Designing a helical minibinder against sunflower tropomyosin

The target is a protein from Helianthus annuus annotated as tropomyosin, and the sequence used may be a single domain of it.

Target sequence: MFAACNEIMNLKARIKELKKSEADYKDKYEEAKSHRERVEVLQVELSQQIISNDKDLADKDVEIVELKNRLHEAQENLESERQKSDSLEIDLAAEKVKAETVEEARKVSQAALNFAQENYAEVQSTVDPLITDLG

The site is a long helical stretch from Lys98 to Leu134. It offers mostly small and aliphatic side chains, with the aromatic Phe115 and Tyr120 near the middle and charged residues such as Glu103 and Arg106 toward its beginning. The binder is an 87-residue miniprotein that lays two helices along this stretch.

Starting design: GREEKLRLIREIMEYLRQILRLAEEFVAQVAIVARVYRRIKAAGDDNELKRRLLRELLREMDKLKEILRRIVETVAKQAAVIEELRQ

Structure prediction before any mutation:
Amino acid sequence: MFAACNEIMNLKARIKELKKSEADYKDKYEEAKSHRERVEVLQVELSQQIISNDKDLADKDVEIVELKNRLHEAQENLESERQKSDSLEIDLAAEKVKAETVEEARKVSQAALNFAQENYAEVQSTVDPLITDLG
Amino acid sequence: GREEKLRLIREIMEYLRQILRLAEEFVAQVAIVARVYRRIKAAGDDNELKRRLLRELLREMDKLKEILRRIVETVAKQAAVIEELRQ
Repeated sequence: MFAACNEIMNLKARIKELKKSEADYKDKYEEAKSHRERVEVLQVELSQQIISNDKDLADKDVEIVELKNRLHEAQENLESERQKSDSLEIDLAAEKVKAETVEEARKVSQAALNFAQENYAEVQSTVDPLITDLG
Repeated sequence: GREEKLRLIREIMEYLRQILRLAEEFVAQVAIVARVYRRIKAAGDDNELKRRLLRELLREMDKLKEILRRIVETVAKQAAVIEELRQ
């Protein structure tokens, strides 16, 4: 009788400990499940952010290429306009030299005429008294 | 255009050369007139010689006047071409 009563009490204590352990495992399972569900939500959110960032980076890459092309075209246009400006400066200088040459020719021609007119008047003034005296 | 302007410039320069040639002829003719004048002054009392030299002087003066007329005319022609170029 004493050995059987003592074994029954030990078995009852062991069952109580196993039920407590089972409850503790259930609580830990539910906590781990909740943590897993939170991790799954964060993984979806992170995946959506990664997809969005990848799209933004791809869009920026396209913009960079477009801006590089526009810069290159602007640089070519600027060089073309510089070359046109340089050519016009040379042409303008040449036209100025031509105009100066023509004006100098005009001045030399007028000086020659003035010289001839003045000398003719002097010769006439010298000769006229003689013509009058002999006439 | 450019070819027409170059043609006009060449004409202007050719008139300049002609004017300068005429100016040289003018100076040479002045020297001729001066020599006849000096011969008249040196003739003393020989009135017949003086009258002959006076007629020569008048002829040489007419030649001088003609050279001047050609200079005036050529300068006027050059001025007309310069005006055409400047339009």

All structures and binding outcomes described here are inferred by computation, not observed in experiments. Each mutant is made from the best design so far and compared with it.

I71P, in the binder's second helix, is a predicted loss. Ile71 rests against the target's Leu113, and with proline the model cannot place the binder reliably. Proline lacks the amide hydrogen that a helix uses for backbone hydrogen bonding, so it probably disturbs the helix as well as removing a hydrophobic contact.

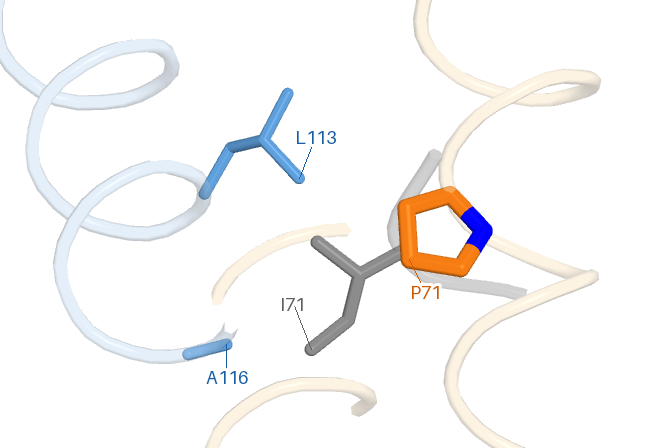
I71P laid onto the earlier design's pose near Leu113 and Ala116, with the old side chain gray, the new one orange and the target's residues blue. Each close-up shows one of several predicted models, with close polar atoms joined by dashes; the text goes by what most predictions agree on, which may be fewer bonds.

L57M, also in the second helix, comes out ahead in the prediction. Methionine keeps leucine's contact with the target's Val127, while the binder's Leu54 now reaches target Leu130 and its Met61 reaches target Gln124. A flexible, unbranched side chain may let this part of the helix settle more closely. The mutant becomes the best design so far.

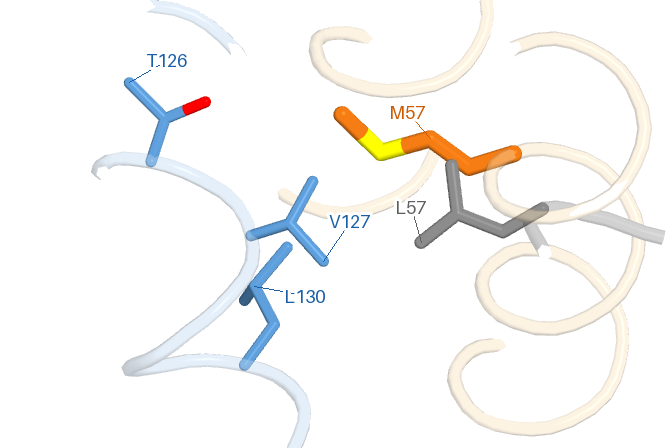
L57M beside the target's Thr126, Val127 and Leu130.

L16Q, in the first helix, is less likely to bind, by the model. Leu16 covers the target's Ala105 and Val108, whereas Gln16 lies against Phe115 and Tyr120 in a different binding pose. Glutamine's polar amide may be a poor cover for the small nonpolar patch that leucine occupies. Leucine stays.

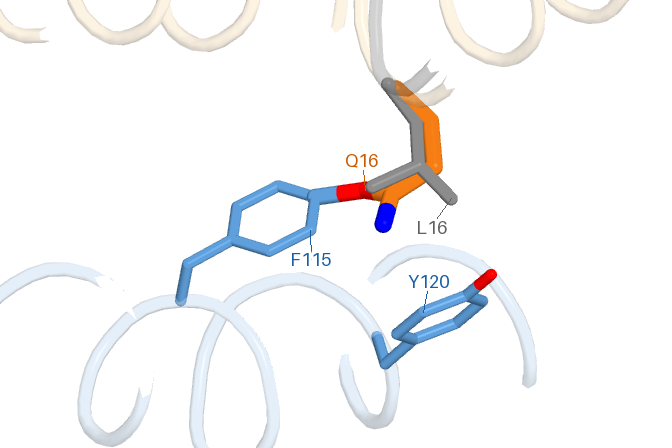
L16Q with the target's Phe115 and Tyr120, the old binder laid onto the new pose.

R51K leaves the prediction about level. Arg51, in the second helix, forms a hydrogen bond to the backbone of the target's Leu134, and lysine only grazes that residue. The bond, at the very end of the site, seems to contribute little. The replacement is not kept.

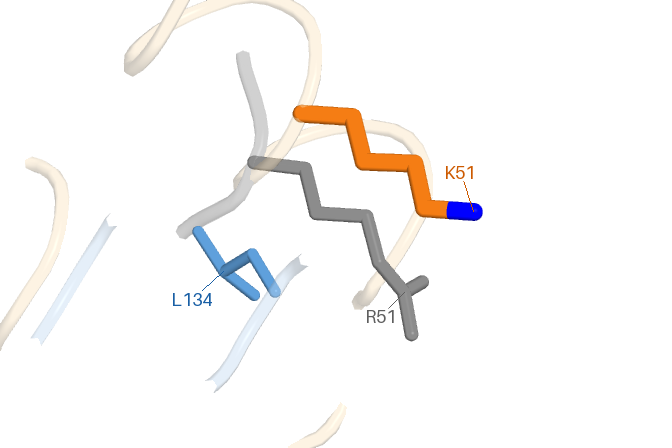
R51K next to the target's Leu134.

Q78L produces a large predicted loss. Gln78, in the second helix, forms a hydrogen bond with the target's Ser109, and the leucine mutant has no dependable modelled position on the target. Leucine cannot partner a hydroxyl group. On a helix with many similar hydrophobic surfaces, this polar pairing may help fix where the binder sits.

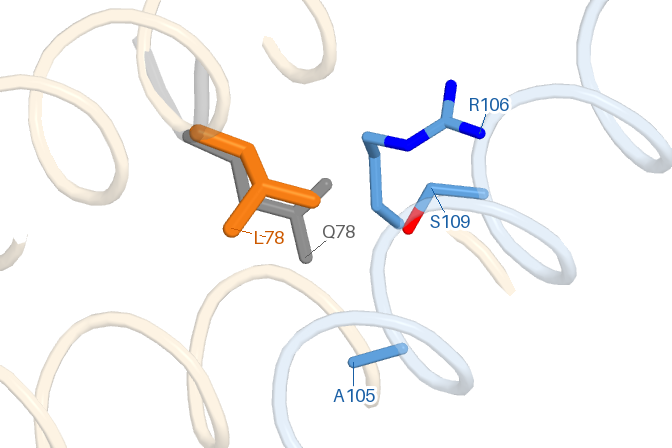
Q78L laid onto the earlier design's pose, near the target's Ala105, Arg106 and Ser109.

F26L scores far below the best design so far. From the first helix, Phe26 spans the target's Ala116, Asn119 and Tyr120; with leucine, the placement of the binder becomes uncertain. The broad ring probably fills the space above the small alanine and meets the tyrosine in a way that a smaller aliphatic group cannot.

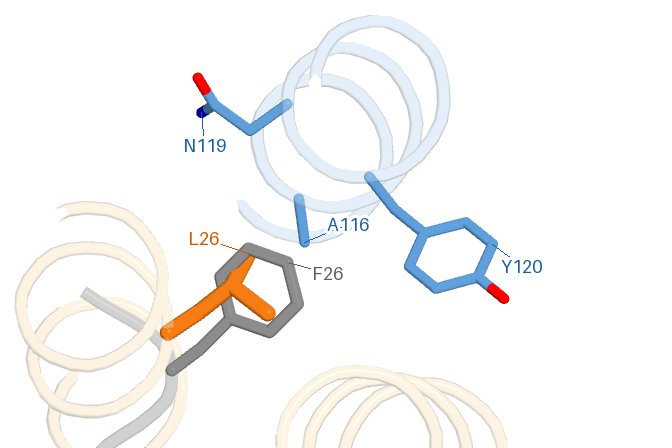
F26L among the target's Ala116, Asn119 and Tyr120.

With V27K, the binder is much less likely to bind, by the model. Val27, in the first helix, sits against the target's Phe115, and the lysine mutant yields no trustworthy complex. A long, charged side chain is probably a poor substitute for a compact nonpolar one against this ring.

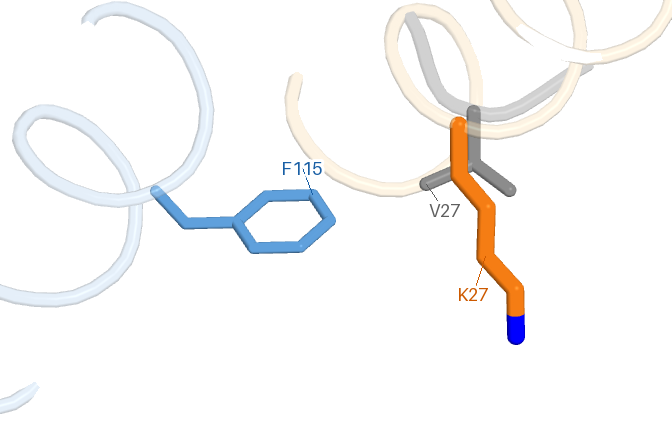
V27K laid onto the earlier design's pose, beside the target's Phe115.

L16K is a predicted gain. Lysine keeps leucine's contacts with the target's Ala105 and Val108, and the binder's Leu20 now meets Val108 too. Lysine's hydrocarbon stem is longer than glutamine's, so it may cover the patch while leaving its charged tip in water. That would explain why these polar replacements fare so differently. Lys16 is carried forward.

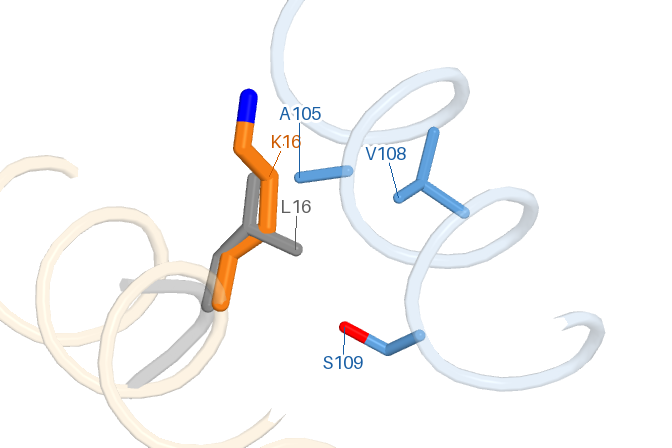
L16K against the target's Ala105, Val108 and Ser109.

R51E makes no appreciable difference to the prediction. In the current design Arg51 only brushes the target's Leu134, and glutamate makes no lasting contact. The binder's Val30 picks up target Val123 and its Met61 picks up target Tyr120, without a net benefit. Tolerance of a charge reversal again suggests a peripheral position, and arginine remains.

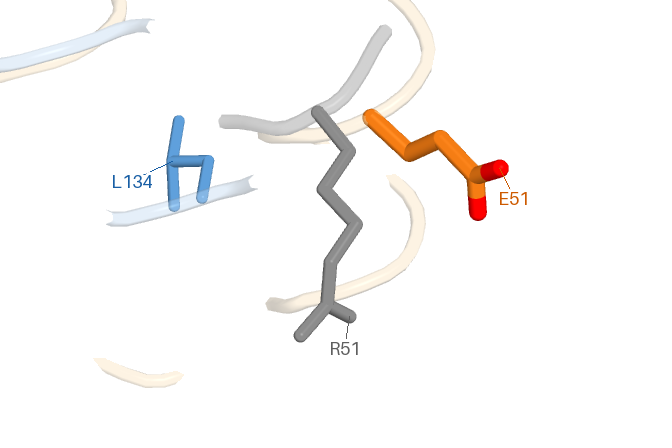
R51E near the target's Leu134.

I19L comes out far behind in the prediction. Both side chains lie against the target's Ser109 from the first helix, and the only other change is that the binder's Arg86 is no longer close to the like-charged target Arg106. These contacts do not explain the loss. Shape may matter, since isoleucine branches at the beta carbon, next to the backbone, and leucine carries its bulk farther out.

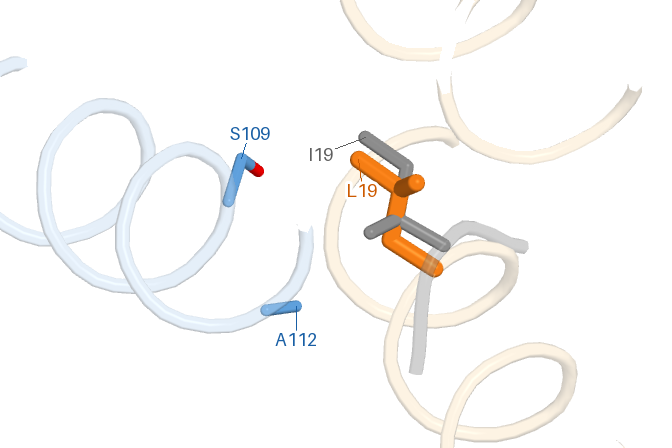
I19L by the target's Ser109 and Ala112.

I71V scores below the best design so far. Valine still touches the target's Leu113, but it is a carbon smaller than isoleucine and presumably fills the space less well. Together with the proline result, this suggests that position 71 needs both a regular helix and enough hydrophobic bulk.

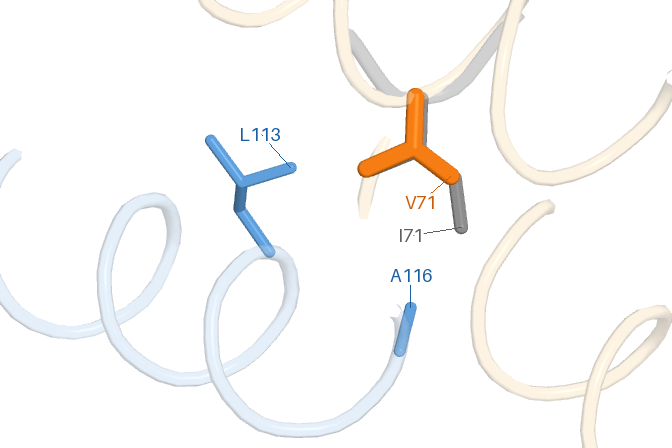
I71V facing the target's Leu113 and Ala116.

V30T + K50M + M57F + L58P gives a large predicted loss. Beforehand, the binder's Val30 lightly touches target Val123, while its Lys50, Met57 and Leu58 meet target Leu134, Val127 and Ile131, respectively. Afterward, the model finds no reliable arrangement. Proline within the second helix is a natural suspect, and a rigid ring at 57 could crowd the interface, but their effects cannot be separated from the others.

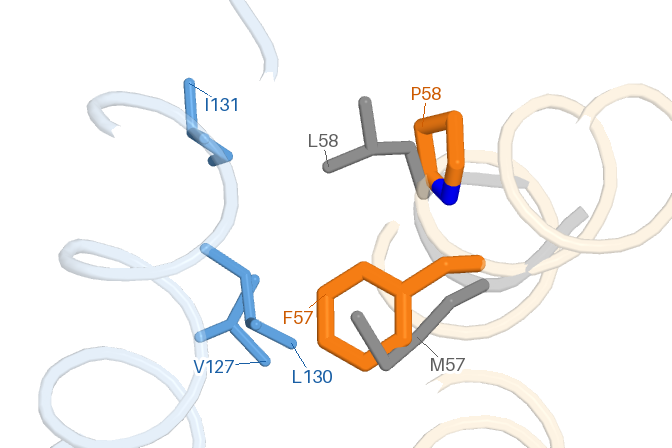
M57F and L58P laid onto the earlier design's pose, near the target's Val127, Leu130 and Ile131.

L6I + V27I + R51M + L64M also falls far behind in the prediction. The binder's Val27 had met target Phe115 and its Leu64 had met target Tyr120 and Val123, while Leu6 and Arg51 only skimmed target Lys98 and Leu134. The pose shifts, and none of the new side chains holds a consistent contact. The binder's Met57 also loses target Val127, and its Met61 loses target Gln124. Changes of shape at the central positions 27 and 64 are plausible causes, though neither is isolated.

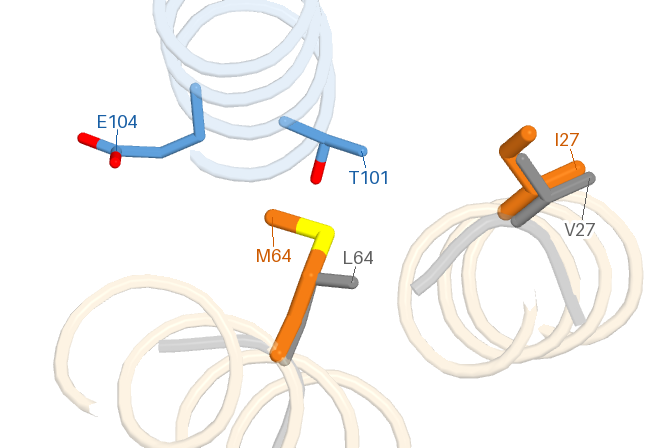
L64M and V27I with the target's Thr101 and Glu104, the old binder laid onto the new pose.

R51K + L58R + K65Q + L85I scores about even with the best design so far. Lys51 drops arginine's faint contact with the target's Leu134, and Gln65 meets target Tyr120 as lysine did. Arg58 and Ile85 make lighter contact than the leucines with target Ile131 and Val102, respectively. Meanwhile the binder's Lys5 gains a salt bridge with target Glu95, and its Met61 reaches target Tyr120. Gains and losses may cancel, or these positions may simply be tolerant. None of the replacements is retained.

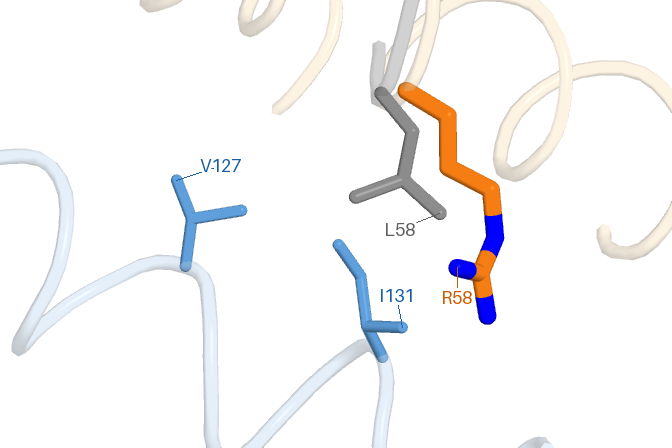
L58R alongside the target's Val127 and Ile131.

I9K + I19T + A34F + V72E is more likely to bind, by the model. In the first helix, Lys9 only grazes the target's Lys98 and Val102, where isoleucine lay firmly against Lys98. Thr19 keeps the contact with target Ser109, and Phe34 reaches target Val123 and Thr126, where alanine had no regular partner. In the second helix, Glu72 settles against target Leu113, whereas valine only brushed Leu113 and Gln117. The binder's Met13, Val30 and Tyr37 also gain contacts with target Val102, Val123 and Val127, respectively.

The new ring at 34 may add useful buried surface, and threonine preserves the beta branch that leucine lacked at 19. No replacement can be credited alone, however. All four pass into the best design so far.

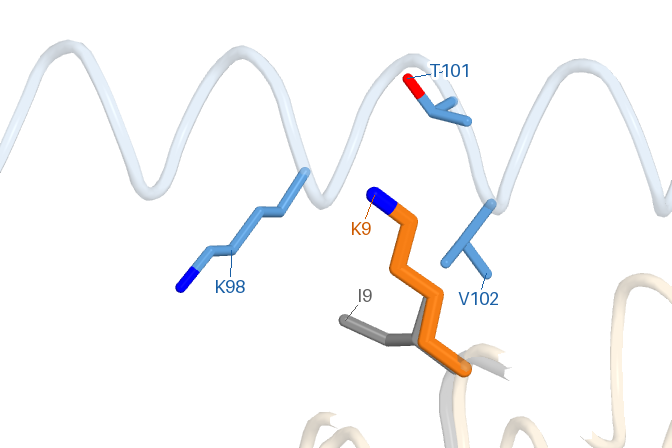
I9K near the target's Lys98, Thr101 and Val102.

V75L brings a predicted loss. Val75, in the second helix, lies against the target's Ser109 and Leu113; leucine keeps both and adds Gln110. Reaching more of the target does not ensure a better fit, and the larger side chain may crowd a spot where the helices approach closely. Valine stays.

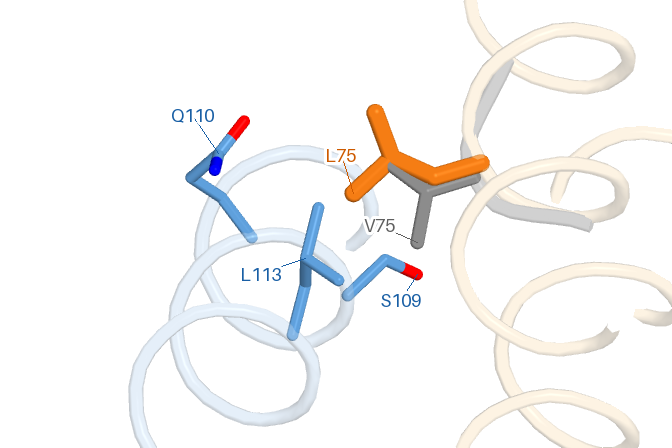
V75L among the target's Ser109, Gln110 and Leu113.

E72L leaves the prediction essentially unchanged. Glutamate and leucine both rest against the target's Leu113, which suggests that this contact depends on the side chain's carbon portion and has no particular need for a charge. Glutamate is kept.

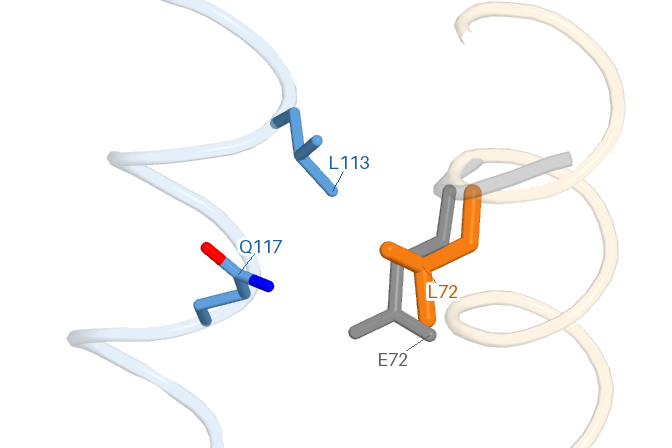
E72L beside the target's Leu113 and Gln117.

The best design overall carries I9K + L16K + I19T + A34F + L57M + V72E. It scores far above the starting design in predicted binding, and its interface is modelled with confidence.

Final design: GREEKLRLKREIMEYKRQTLRLAEEFVAQVAIVFRVYRRIKAAGDDNELKRRLLREMLREMDKLKEILRRIEETVAKQAAVIEELRQ

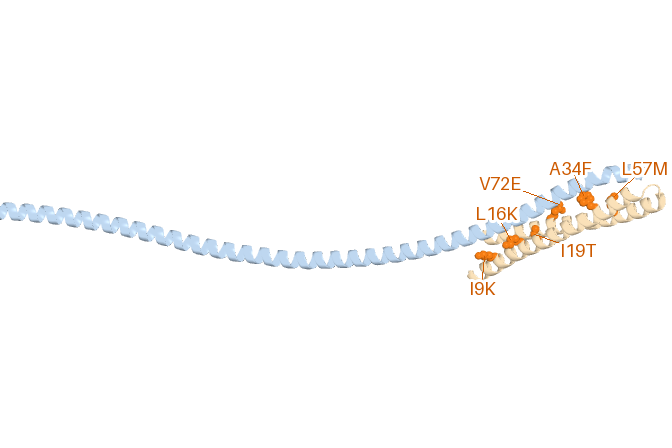
The whole final complex, with the target pale blue, the binder pale orange and the side chains that differ from the start as orange spheres.

For this target, the predictions favor two unbroken helices with closely fitted side chains along the middle of the site. They favor the aromatic Phe26 over the target's Ala116, Asn119 and Tyr120, the compact Val27 against its Phe115, and Ile71 and Val75 around its Leu113. At the target's Ser109, they favor a hydrogen-bonding partner, Gln78, and apparently a beta-branched residue at binder position 19. Lysine at 16 suits the target's Ala105 and Val108, and methionine at 57 suits its Val127.

The binder's Leu64 and Leu68 flank target Tyr120, and its Phe34 and Tyr37 cover the stretch from target Val123 to Leu130. At the other end, its Ile82 and Leu85 meet target Val102, and its Arg86 forms a salt bridge with target Glu103. These contacts belong to the favored model, but their individual worth is untested. Binder positions 51 and 72 appear to allow either charged side chains or ones of quite different character, with lysine and glutamate tolerated at 51 and leucine at 72.

The predictions argue against proline in the contacting helices, glutamine at 16, lysine at 27 and a nonpolar residue at 78. They also discourage treating hydrophobic residues as interchangeable: leucine at 19, 26 or 75 and valine at 71 each lower predicted binding.